A nanobody against a YafQ family toxin: what each interface position contributes

The target is a bacterial YafQ family protein, the toxin half of a toxin-antitoxin pair, and the sequence used may be one domain of it. The binder is a nanobody of 121 residues. Nothing here was measured: the structures are models, and whether a change helped, hurt or left binding alone was decided by computation. Both chains are numbered sequentially from their first residue as shown, so the nanobody numbers follow no antibody scheme.

Target sequence: MAKYTILYHRKFVKDYEKLSNNDRLLVDEVIEKLANGEILDQKYKDHKLKGNLKDFRECHVKPDLLLMYEIQENILHLNLMRVGSHSDLFKK

Starting nanobody, the first reference: QVQLVESGGGLVQPGGSLRLSCAASGIRIGFATMGWYRQAPGKQRELVARSSSGSFTDYADSVKGRFTISRDNDKSTVYLQMNSLKPEDTAVYYCNIEFIDPDTDEPEDSWGQGTQVTVSS

Computed backbone of the complex, before any changes:
Amino acid sequence: MAKYTILYHRKFVKDYEKLSNNDRLLVDEVIEKLANGEILDQKYKDHKLKGNLKDFRECHVKPDLLLMYEIQENILHLNLMRVGSHSDLFKK
Amino acid sequence: QVQLVESGGGLVQPGGSLRLSCAASGIRIGFATMGWYRQAPGKQRELVARSSSGSFTDYADSVKGRFTISRDNDKSTVYLQMNSLKPEDTAVYYCNIEFIDPDTDEPEDSWGQGTQVTVSS
Repeated sequence: MAKYTILYHRKFVKDYEKLSNNDRLLVDEVIEKLANGEILDQKYKDHKLKGNLKDFRECHVKPDLLLMYEIQENILHLNLMRVGSHSDLFKK
Repeated sequence: QVQLVESGGGLVQPGGSLRLSCAASGIRIGFATMGWYRQAPGKQRELVARSSSGSFTDYADSVKGRFTISRDNDKSTVYLQMNSLKPEDTAVYYCNIEFIDPDTDEPEDSWGQGTQVTVSS
């Protein structure tokens, strides 16, 4: 039984639908780890964001494929917020 | 407004099968987490099966190998195929949906009214 319920922000859905099939598989592997409550390996460079995004975390699925997410521990939710390149997430 | 309507419950003998359906209106279910819960008299409501987008499915240990959750996104319907039913599966079965409301960006959930499943000889 996964630890967290997965919720999908509408922007994540649009981002995800633009990805290649191979990139979707890589993202899905990271989502599964997070939903199970696994601590991500250092290679994923998982960290909190700053400023107006301080409630969110970002990890590197691969060098220029980022997953932005939030864990609400009190209600056991994994909220998937955005996915894409640095340019896609921070220039829009 | 999101509404969920369950169907397919009934009386069945041990070892039998039932197929539950949950039709959702007011939402596309493609990127929502949907699940089946059950509540027996005097017990707390418990998660039975959960389906998220793609191939993410979860089952309670007590139903693994016997129950299968599936969905038809075109019909906005989720199913629970229940095989090898036992008396301890007797409960009201509820459909649930959890999603992020696109207008408020807040998590929301909705429940059906439930459908009774009774497994008795």

The modelled site on the target combines its first residues (Met1, Ala2), a strand running through Thr5, Ile6, Leu7 and Tyr8, nearby His9 and His77, and helical residues including Arg10, Val13, Tyr16, Asp28, Ile31 and Glu32. It is a mixed surface, greasy in places and charged in others. In the starting nanobody, CDR1 used Phe31 against Tyr8, Val13 and Tyr16, and Thr33 at Thr5 and Ile6. In CDR2, Arg50 and Asp58 reached the first residues, Ser53 met Tyr8, and Phe56 covered Ile6, Asp28, Ile31 and Glu32. CDR3 placed Glu98 at Thr5 and His77, Ile100 on Leu7 and His9, Pro102 and Asp105 at Arg10, and Pro107 on Leu7. Framework Leu47 touched Met1.

The first candidate carried R50Q in CDR2 and F99H in CDR3, and it was expected to be a much weaker binder than the reference. Arg50 had hydrogen-bonded to Thr5 and to the backbone of Ala2, while Phe99 only grazed Leu7. The variant's placement was too uncertain to read new contacts. Glutamine is shorter than arginine and uncharged, which may have cost the Arg50 anchor, but the two changes were not separated.

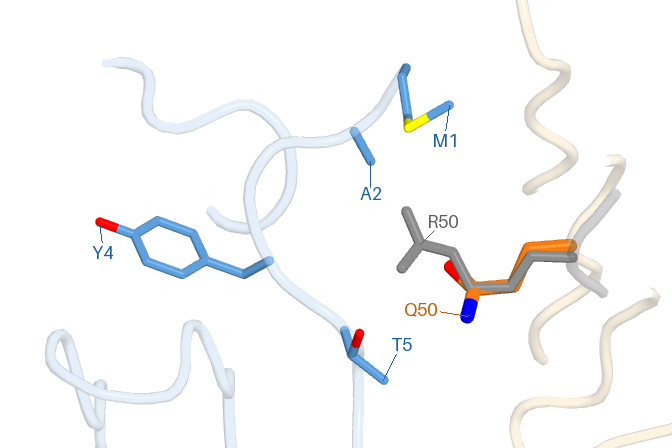
Close-up of R50Q near target residues Met1, Ala2, Tyr4 and Thr5, with the old side chain gray, the new one orange and the target's residues blue. The close-ups each come from a single predicted structure, whose polar contacts are dashed; the text follows the consensus of the predictions, so the two can differ.

S53D in CDR2 was paired with P107D in CDR3, and the pair scored far below the reference. Ser53 had packed on Tyr8 and hydrogen-bonded to it through its own backbone; Pro107 had packed on Leu7. No dependable pose came back for the variant. Putting a charge beside nonpolar Leu7 is a plausible part of the problem, though the blame cannot be divided.

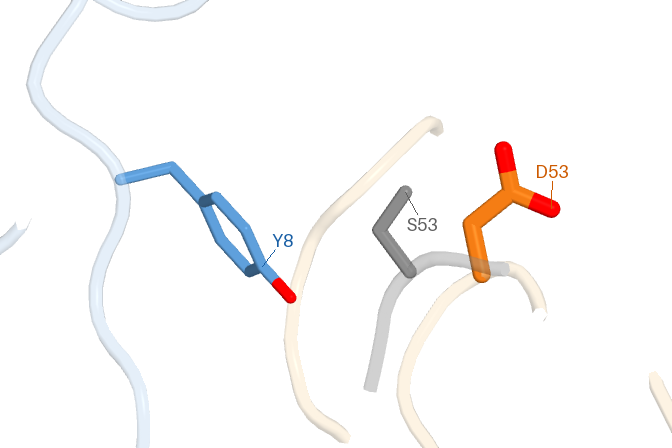
Close-up of S53D at target Tyr8, with the variant laid onto the earlier design's pose.

Another candidate combined T33S in CDR1 with S52T in CDR2. Its predicted binding was much weaker. Thr33 had packed on Thr5 and hydrogen-bonded to the backbone of Ile6, and Ser52 had made only slight contact with Ile6 and Tyr8. The modelled complex was too unsure to show what replaced these. Serine keeps threonine's hydroxyl but lacks its methyl group, so lost packing at position 33 may have mattered.

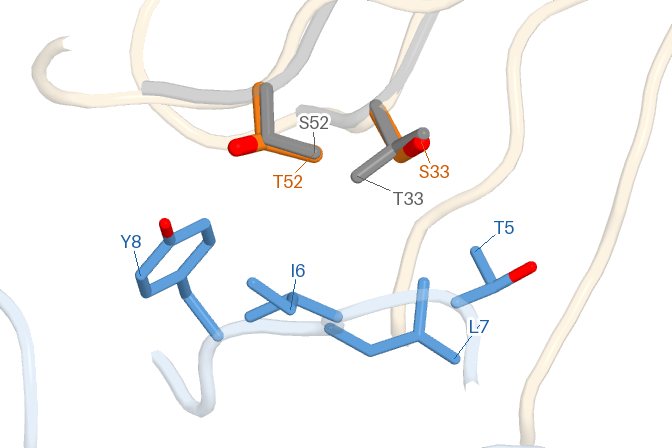
Close-up of T33S and S52T near target residues Thr5, Ile6, Leu7 and Tyr8.

F31I in CDR1 and S52D in CDR2 came next, and this candidate fell far behind in the prediction. Phe31 had lain against Tyr8, Val13 and Tyr16, a patch with two aromatic rings; Ser52 was a marginal contact. Again the pose could not be trusted. Isoleucine is greasy but has no ring, which may suit this aromatic patch less well, and the new charge at 52 may also have hurt.

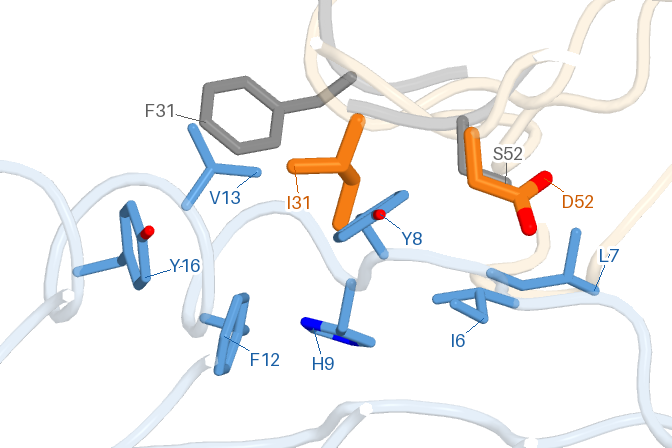
Close-up of F31I and S52D near target residues including Ile6, Tyr8, Val13 and Tyr16, with the variant laid onto the earlier design's pose.

With R50K and D58P, both in CDR2, the candidate was expected to be a weaker binder, though the drop was smaller than those before it. Arg50 held Thr5 and the backbone of Ala2; Asp58 packed on Met1 and Ala2 and hydrogen-bonded to Ala2's backbone. The new contacts could not be read with confidence. Lysine keeps arginine's charge but has fewer hydrogen-bonding groups, and proline stiffens the chain; either could have contributed.

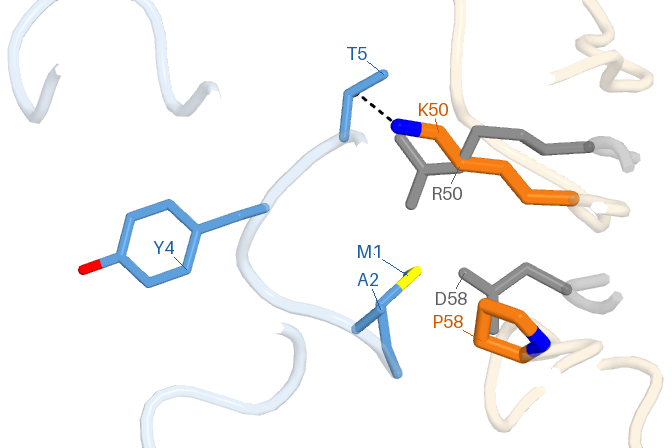
Close-up of R50K and D58P near target residues Met1, Ala2, Tyr4 and Thr5.

F31Y in CDR1 was then tried with S55R in CDR2, and this candidate came out ahead in the prediction. Tyr31 still packed on Tyr8 and Val13, gave up its packing on Tyr16, and gained a hydrogen bond to Glu17. Ser55 had made no steady contact with the target, whereas Arg55 formed a salt bridge with Asp28. Ser53 exchanged its backbone hydrogen bond to Tyr8 for one from its side chain. Tyrosine keeps the ring and adds a hydroxyl, and arginine is opposite in charge to Asp28, so both changes plausibly helped. Tyr31 and Arg55 were carried into the new reference.

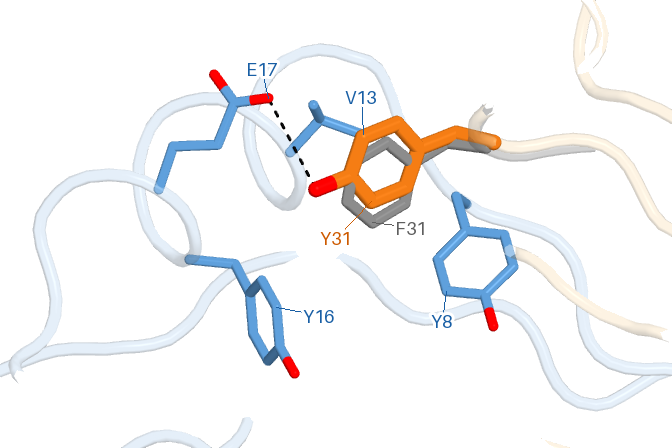
Close-up of F31Y near target residues Tyr8, Val13, Tyr16 and Glu17.

Against that reference, F56L in CDR2 and D105N in CDR3 were tested together, and they were predicted to diminish binding severely. Phe56 had covered Ile6, Asp28, Ile31 and Glu32, while Asp105 by this point packed on His9. No reliable pose was available for the variant. Leucine is smaller than phenylalanine and lacks its flat ring, so it may cover this broad patch poorly; the share due to D105N is unknown.

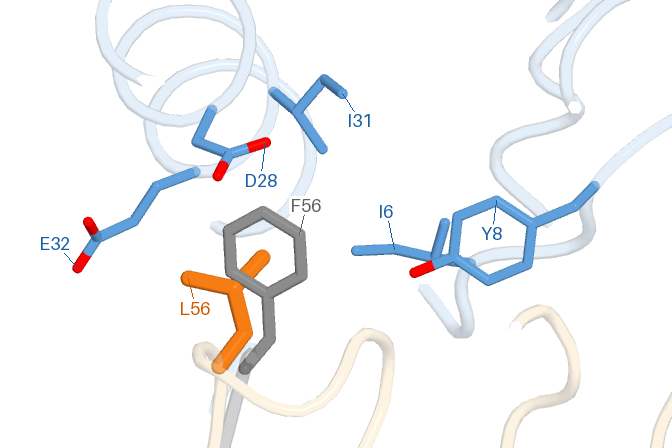
Close-up of F56L near target residues Ile6, Tyr8, Asp28, Ile31 and Glu32.

G54E in CDR2 and D109N in CDR3 made up the following candidate, which scored above the reference. Neither position had a steady contact with the target before or after the change. Nearby, Ser52 lost its packing on Tyr8 but gained a backbone hydrogen bond to it, and Ser53 lost both its hydrogen bond and its packing there. The contacts do not explain the gain. Glu54 and Asn109 were nonetheless carried forward.

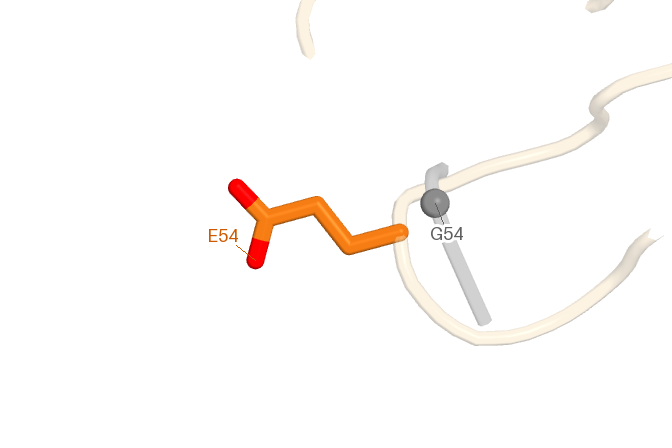
Close-up of G54E, with no target residue close enough to be drawn.

S53T and D58G, both in CDR2, were made together on this new reference, and the predicted binding was stronger. Ser53 had only brushed Tyr8; Thr53 packed on it, in keeping with its extra methyl group. Asp58 had packed on Met1 and Ala2 and hydrogen-bonded to the backbone of Ala2, and Gly58 kept little more than a light touch on Met1. Meanwhile Arg50 began packing on Met1 and Tyr31 on Glu17, and Ser52 lost its backbone hydrogen bond to Tyr8. Why losing Asp58's contacts was tolerated is not clear from the model. Thr53 and Gly58 became part of the reference.

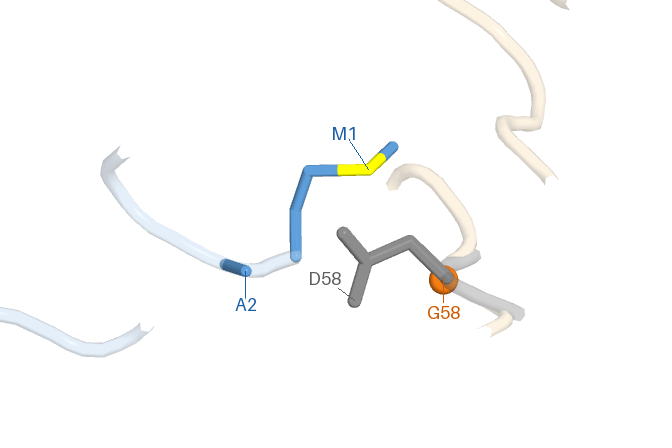
Close-up of D58G near target residues Met1 and Ala2.

The next candidate put S52L beside G58D, which restores the original aspartate, and it was expected to be a weaker binder. Ser52 had packed on Ile6 and Tyr8; Leu52 kept Ile6 and made a backbone hydrogen bond to Tyr8. Asp58 recovered its contacts with Met1 and Ala2. Yet Arg50 lost its packing on Met1, Thr53 lost Tyr8, and Tyr31 lost Tyr16. Leucine's bulk may have disturbed its neighbours, but the pairing leaves this open.

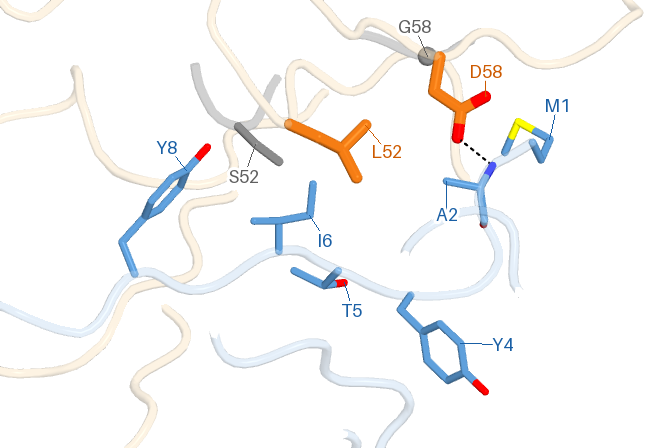
Close-up of S52L and G58D near target residues Met1, Ala2, Tyr4, Thr5, Ile6 and Tyr8.

F56L returned, now with G58D, and the candidate scored far below the reference. Where Phe56 had touched Ile6, Asp28, Ile31 and Glu32, Leu56 packed only on Glu32. Asp58 again regained Met1 and Ala2, and the nanobody's Arg28 gained a salt bridge with Glu17. Against that, Arg50 lost Met1, Thr53 lost Tyr8, and Glu98 lost its hydrogen bond to His77. The smaller side chain at 56 is a likely contributor, since much of its greasy contact disappeared.

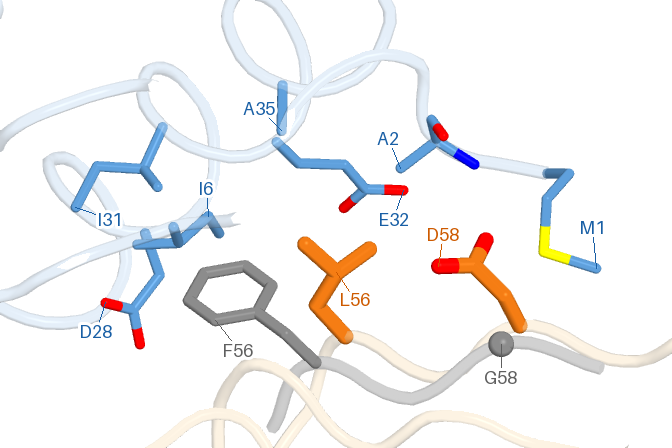
Close-up of F56L and G58D near target residues including Met1, Ala2, Ile6, Asp28, Ile31 and Glu32.

F56L with F99W in CDR3 was also predicted to bind much more weakly. Leu56 touched Ala2 and Glu32 but no longer Ile6, Asp28 or Ile31. Trp99, like Phe99 before it, just grazed Leu7. Arg55 swapped its salt bridge from Asp28 to Glu32, Arg50 lost its hydrogen bond to Thr5, and Thr53 lost Tyr8. The reduced cover at 56 again offers a reasonable, though unproven, explanation.

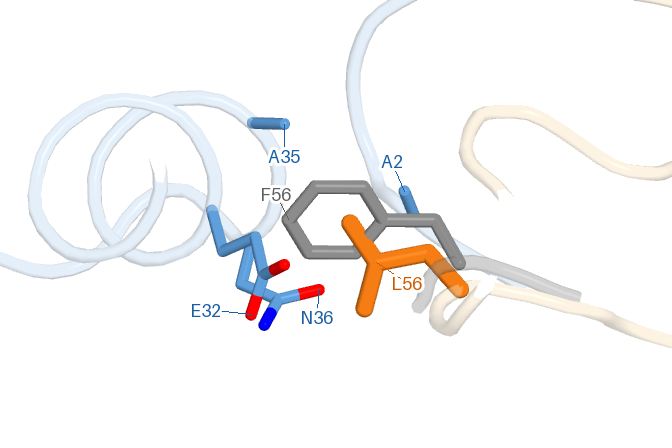
Close-up of F56L near target residues Ala2, Glu32, Ala35 and Asn36, with the old binder laid onto the new pose.

G58D was next joined by E98V in CDR3, and this candidate came out behind the reference. Glu98 had packed on Thr5 and hydrogen-bonded to His77; Val98 packed on Thr5 and Leu7 instead. Asp58 made its usual contacts with Met1 and Ala2, but Arg50 lost Met1, Tyr31 lost Tyr16, and Asp105 lost a hydrogen bond to His9. Valine's side chain cannot hydrogen-bond, so the lost link to His77 may have outweighed the added packing.

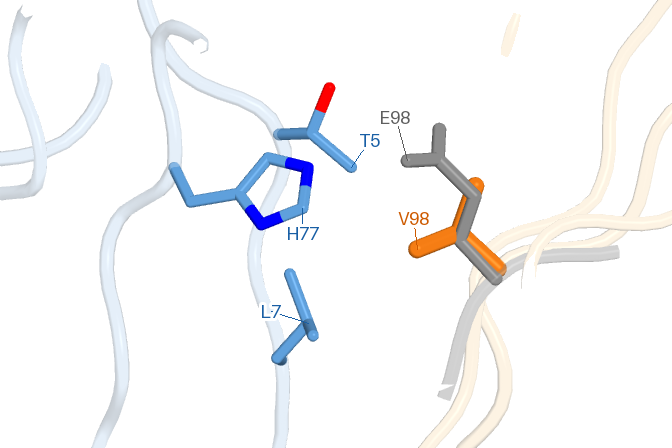
Close-up of E98V near target residues Thr5, Leu7 and His77.

G58D and F99W together gave another candidate with weaker predicted binding. Asp58 once more packed on Met1 and Ala2 and hydrogen-bonded to Ala2's backbone, while Trp99 did no more at Leu7 than Phe99 had. Tyr31 lost both its hydrogen bond to Glu17 and its packing there, and Arg50 lost Met1. Those losses fit the result, but which change caused them cannot be told.

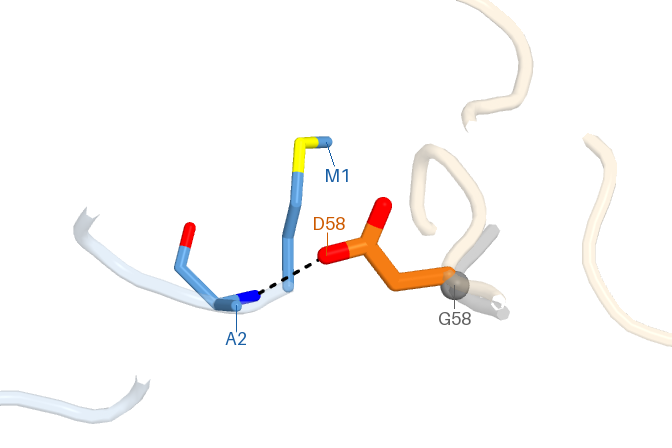
Close-up of G58D near target residues Met1 and Ala2.

S52L was combined with F99W, and the prediction put the candidate far behind. Leu52 packed on Ala2 and Ile6 and made a backbone hydrogen bond to Tyr8; Trp99 remained marginal. Phe56 picked up packing on Ala2 and Ala35. However, Arg50 lost both Met1 and its hydrogen bond to the backbone of Ala2, and Thr53 lost Tyr8. As before, a bulky residue at 52 may have unsettled the surrounding contacts.

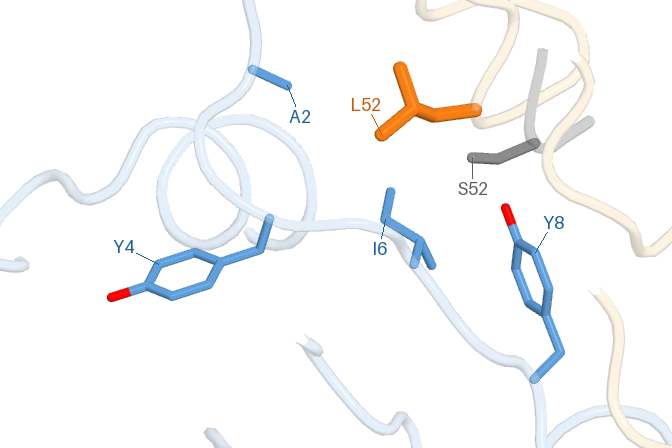
Close-up of S52L near target residues Ala2, Tyr4, Ile6 and Tyr8.

Y31N in CDR1 and F56W in CDR2 were tried as a pair, which was expected to be a much weaker binder. Tyr31 had packed on Tyr8, Val13, Tyr16 and Glu17 and hydrogen-bonded to Glu17; Phe56 held its familiar patch. The variant's pose was not dependable. Asparagine is polar but has no ring, and tryptophan is larger than phenylalanine, so either position could have suffered.

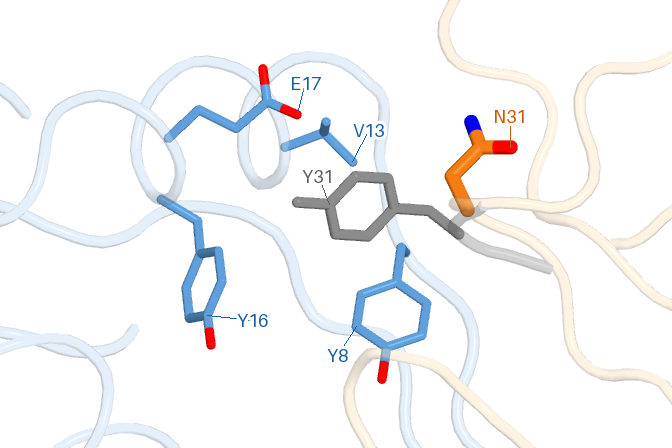
Close-up of Y31N near target residues Tyr8, Val13, Tyr16 and Glu17, with the variant laid onto the earlier design's pose.

R50W and T53M, both in CDR2, also left the candidate scoring far below the reference. Arg50 had packed on Met1 and hydrogen-bonded to Thr5 and to the backbone of Ala2, while Thr53 had packed on Tyr8. What the new residues did could not be modelled with confidence. Tryptophan has neither arginine's charge nor its several hydrogen-bonding groups, a likely handicap here, with T53M's part unresolved.

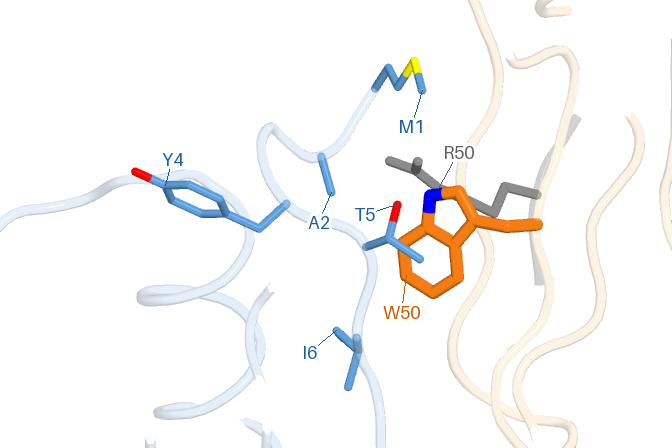
Close-up of R50W near target residues Met1, Ala2, Tyr4, Thr5 and Ile6.

T33L in CDR1 was paired with R55K in CDR2, and predicted binding was again much weaker. Thr33 had packed on Thr5 and hydrogen-bonded to the backbone of Ile6; Arg55 had packed on Asp28 and formed a salt bridge with it. No trustworthy pose showed the replacements at work. Leucine has no hydroxyl to keep the bond to Ile6, which may explain part of the drop. Lysine keeps the positive charge, so charge alone does not account for any loss at 55.

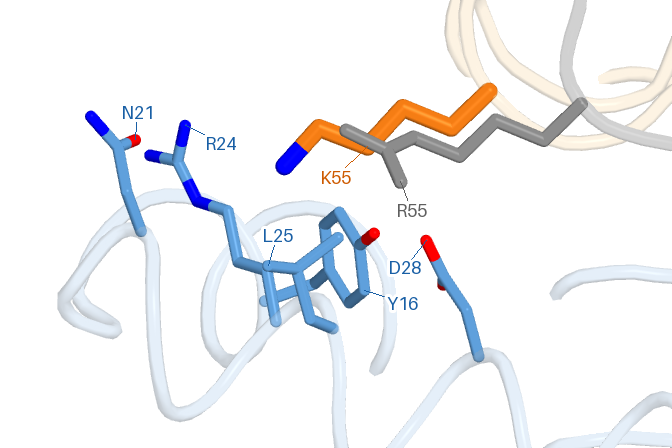
Close-up of R55K near target residues including Tyr16, Leu25 and Asp28.

The overall best was therefore the reference set by S53T and D58G. It differs from the starting nanobody by F31Y, S53T, G54E, S55R, D58G and D109N, and is expected to be a much stronger binder than that start, with moderate confidence in its modelled interface.

Best design: QVQLVESGGGLVQPGGSLRLSCAASGIRIGYATMGWYRQAPGKQRELVARSSTERFTGYADSVKGRFTISRDNDKSTVYLQMNSLKPEDTAVYYCNIEFIDPDTDEPENSWGQGTQVTVSS

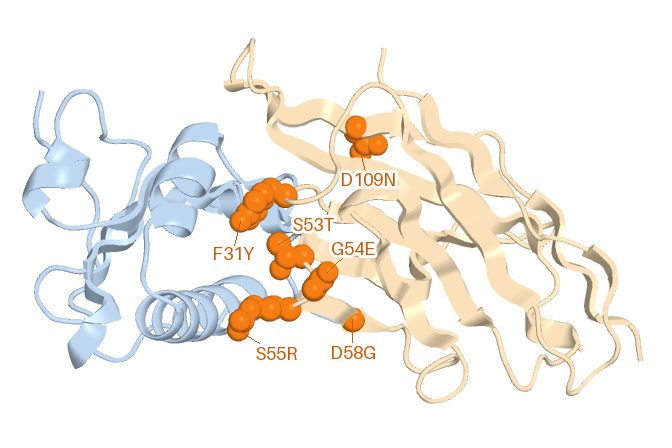
The whole final complex, with the target pale blue, the binder pale orange, and the side chains that differ from the start shown as orange spheres.

Taken together, the predictions favor a binder that meets this target with a few well-matched side chains. Position 31 wants an aromatic ring over Tyr8, Val13 and Tyr16, and tyrosine can add a hydrogen bond to Glu17; isoleucine and asparagine both appeared in much weaker candidates. Position 56 favors phenylalanine against Ile6, Asp28, Ile31 and Glu32. Leucine there came with a large predicted loss beside three different partners, and tryptophan fared no better in its one pairing.

Arginine is the best-supported choice at 50, where it reaches Met1, Ala2 and Thr5; glutamine, lysine and tryptophan all accompanied losses. Threonine at 33 offers both a methyl group and a hydroxyl, and neither serine nor leucine supplies both. At 55, arginine opposite Asp28 came with a gain, while lysine came with a loss, each in company. Small side chains look safer at 52, and threonine at 53 suits Tyr8 better than the aspartate or methionine tried. Glu98 is worth keeping for His77, on the evidence of a single paired change.

Position 58 carries the least obvious lesson. Glycine arrived with a gain, and every candidate that restored aspartate was predicted to be weaker, even though aspartate made more contacts with Met1 and Ala2. In each of those cases Arg50 lost its packing on Met1. Contacts should therefore be weighed by what they cost their neighbours, not simply added up. Tryptophan at 99 gained nothing visible at Leu7, and the benefit seen with Glu54 and Asn109 remains unexplained. Because every candidate carried two changes, these preferences are best treated as strong hints where several partners agree, and as open questions elsewhere.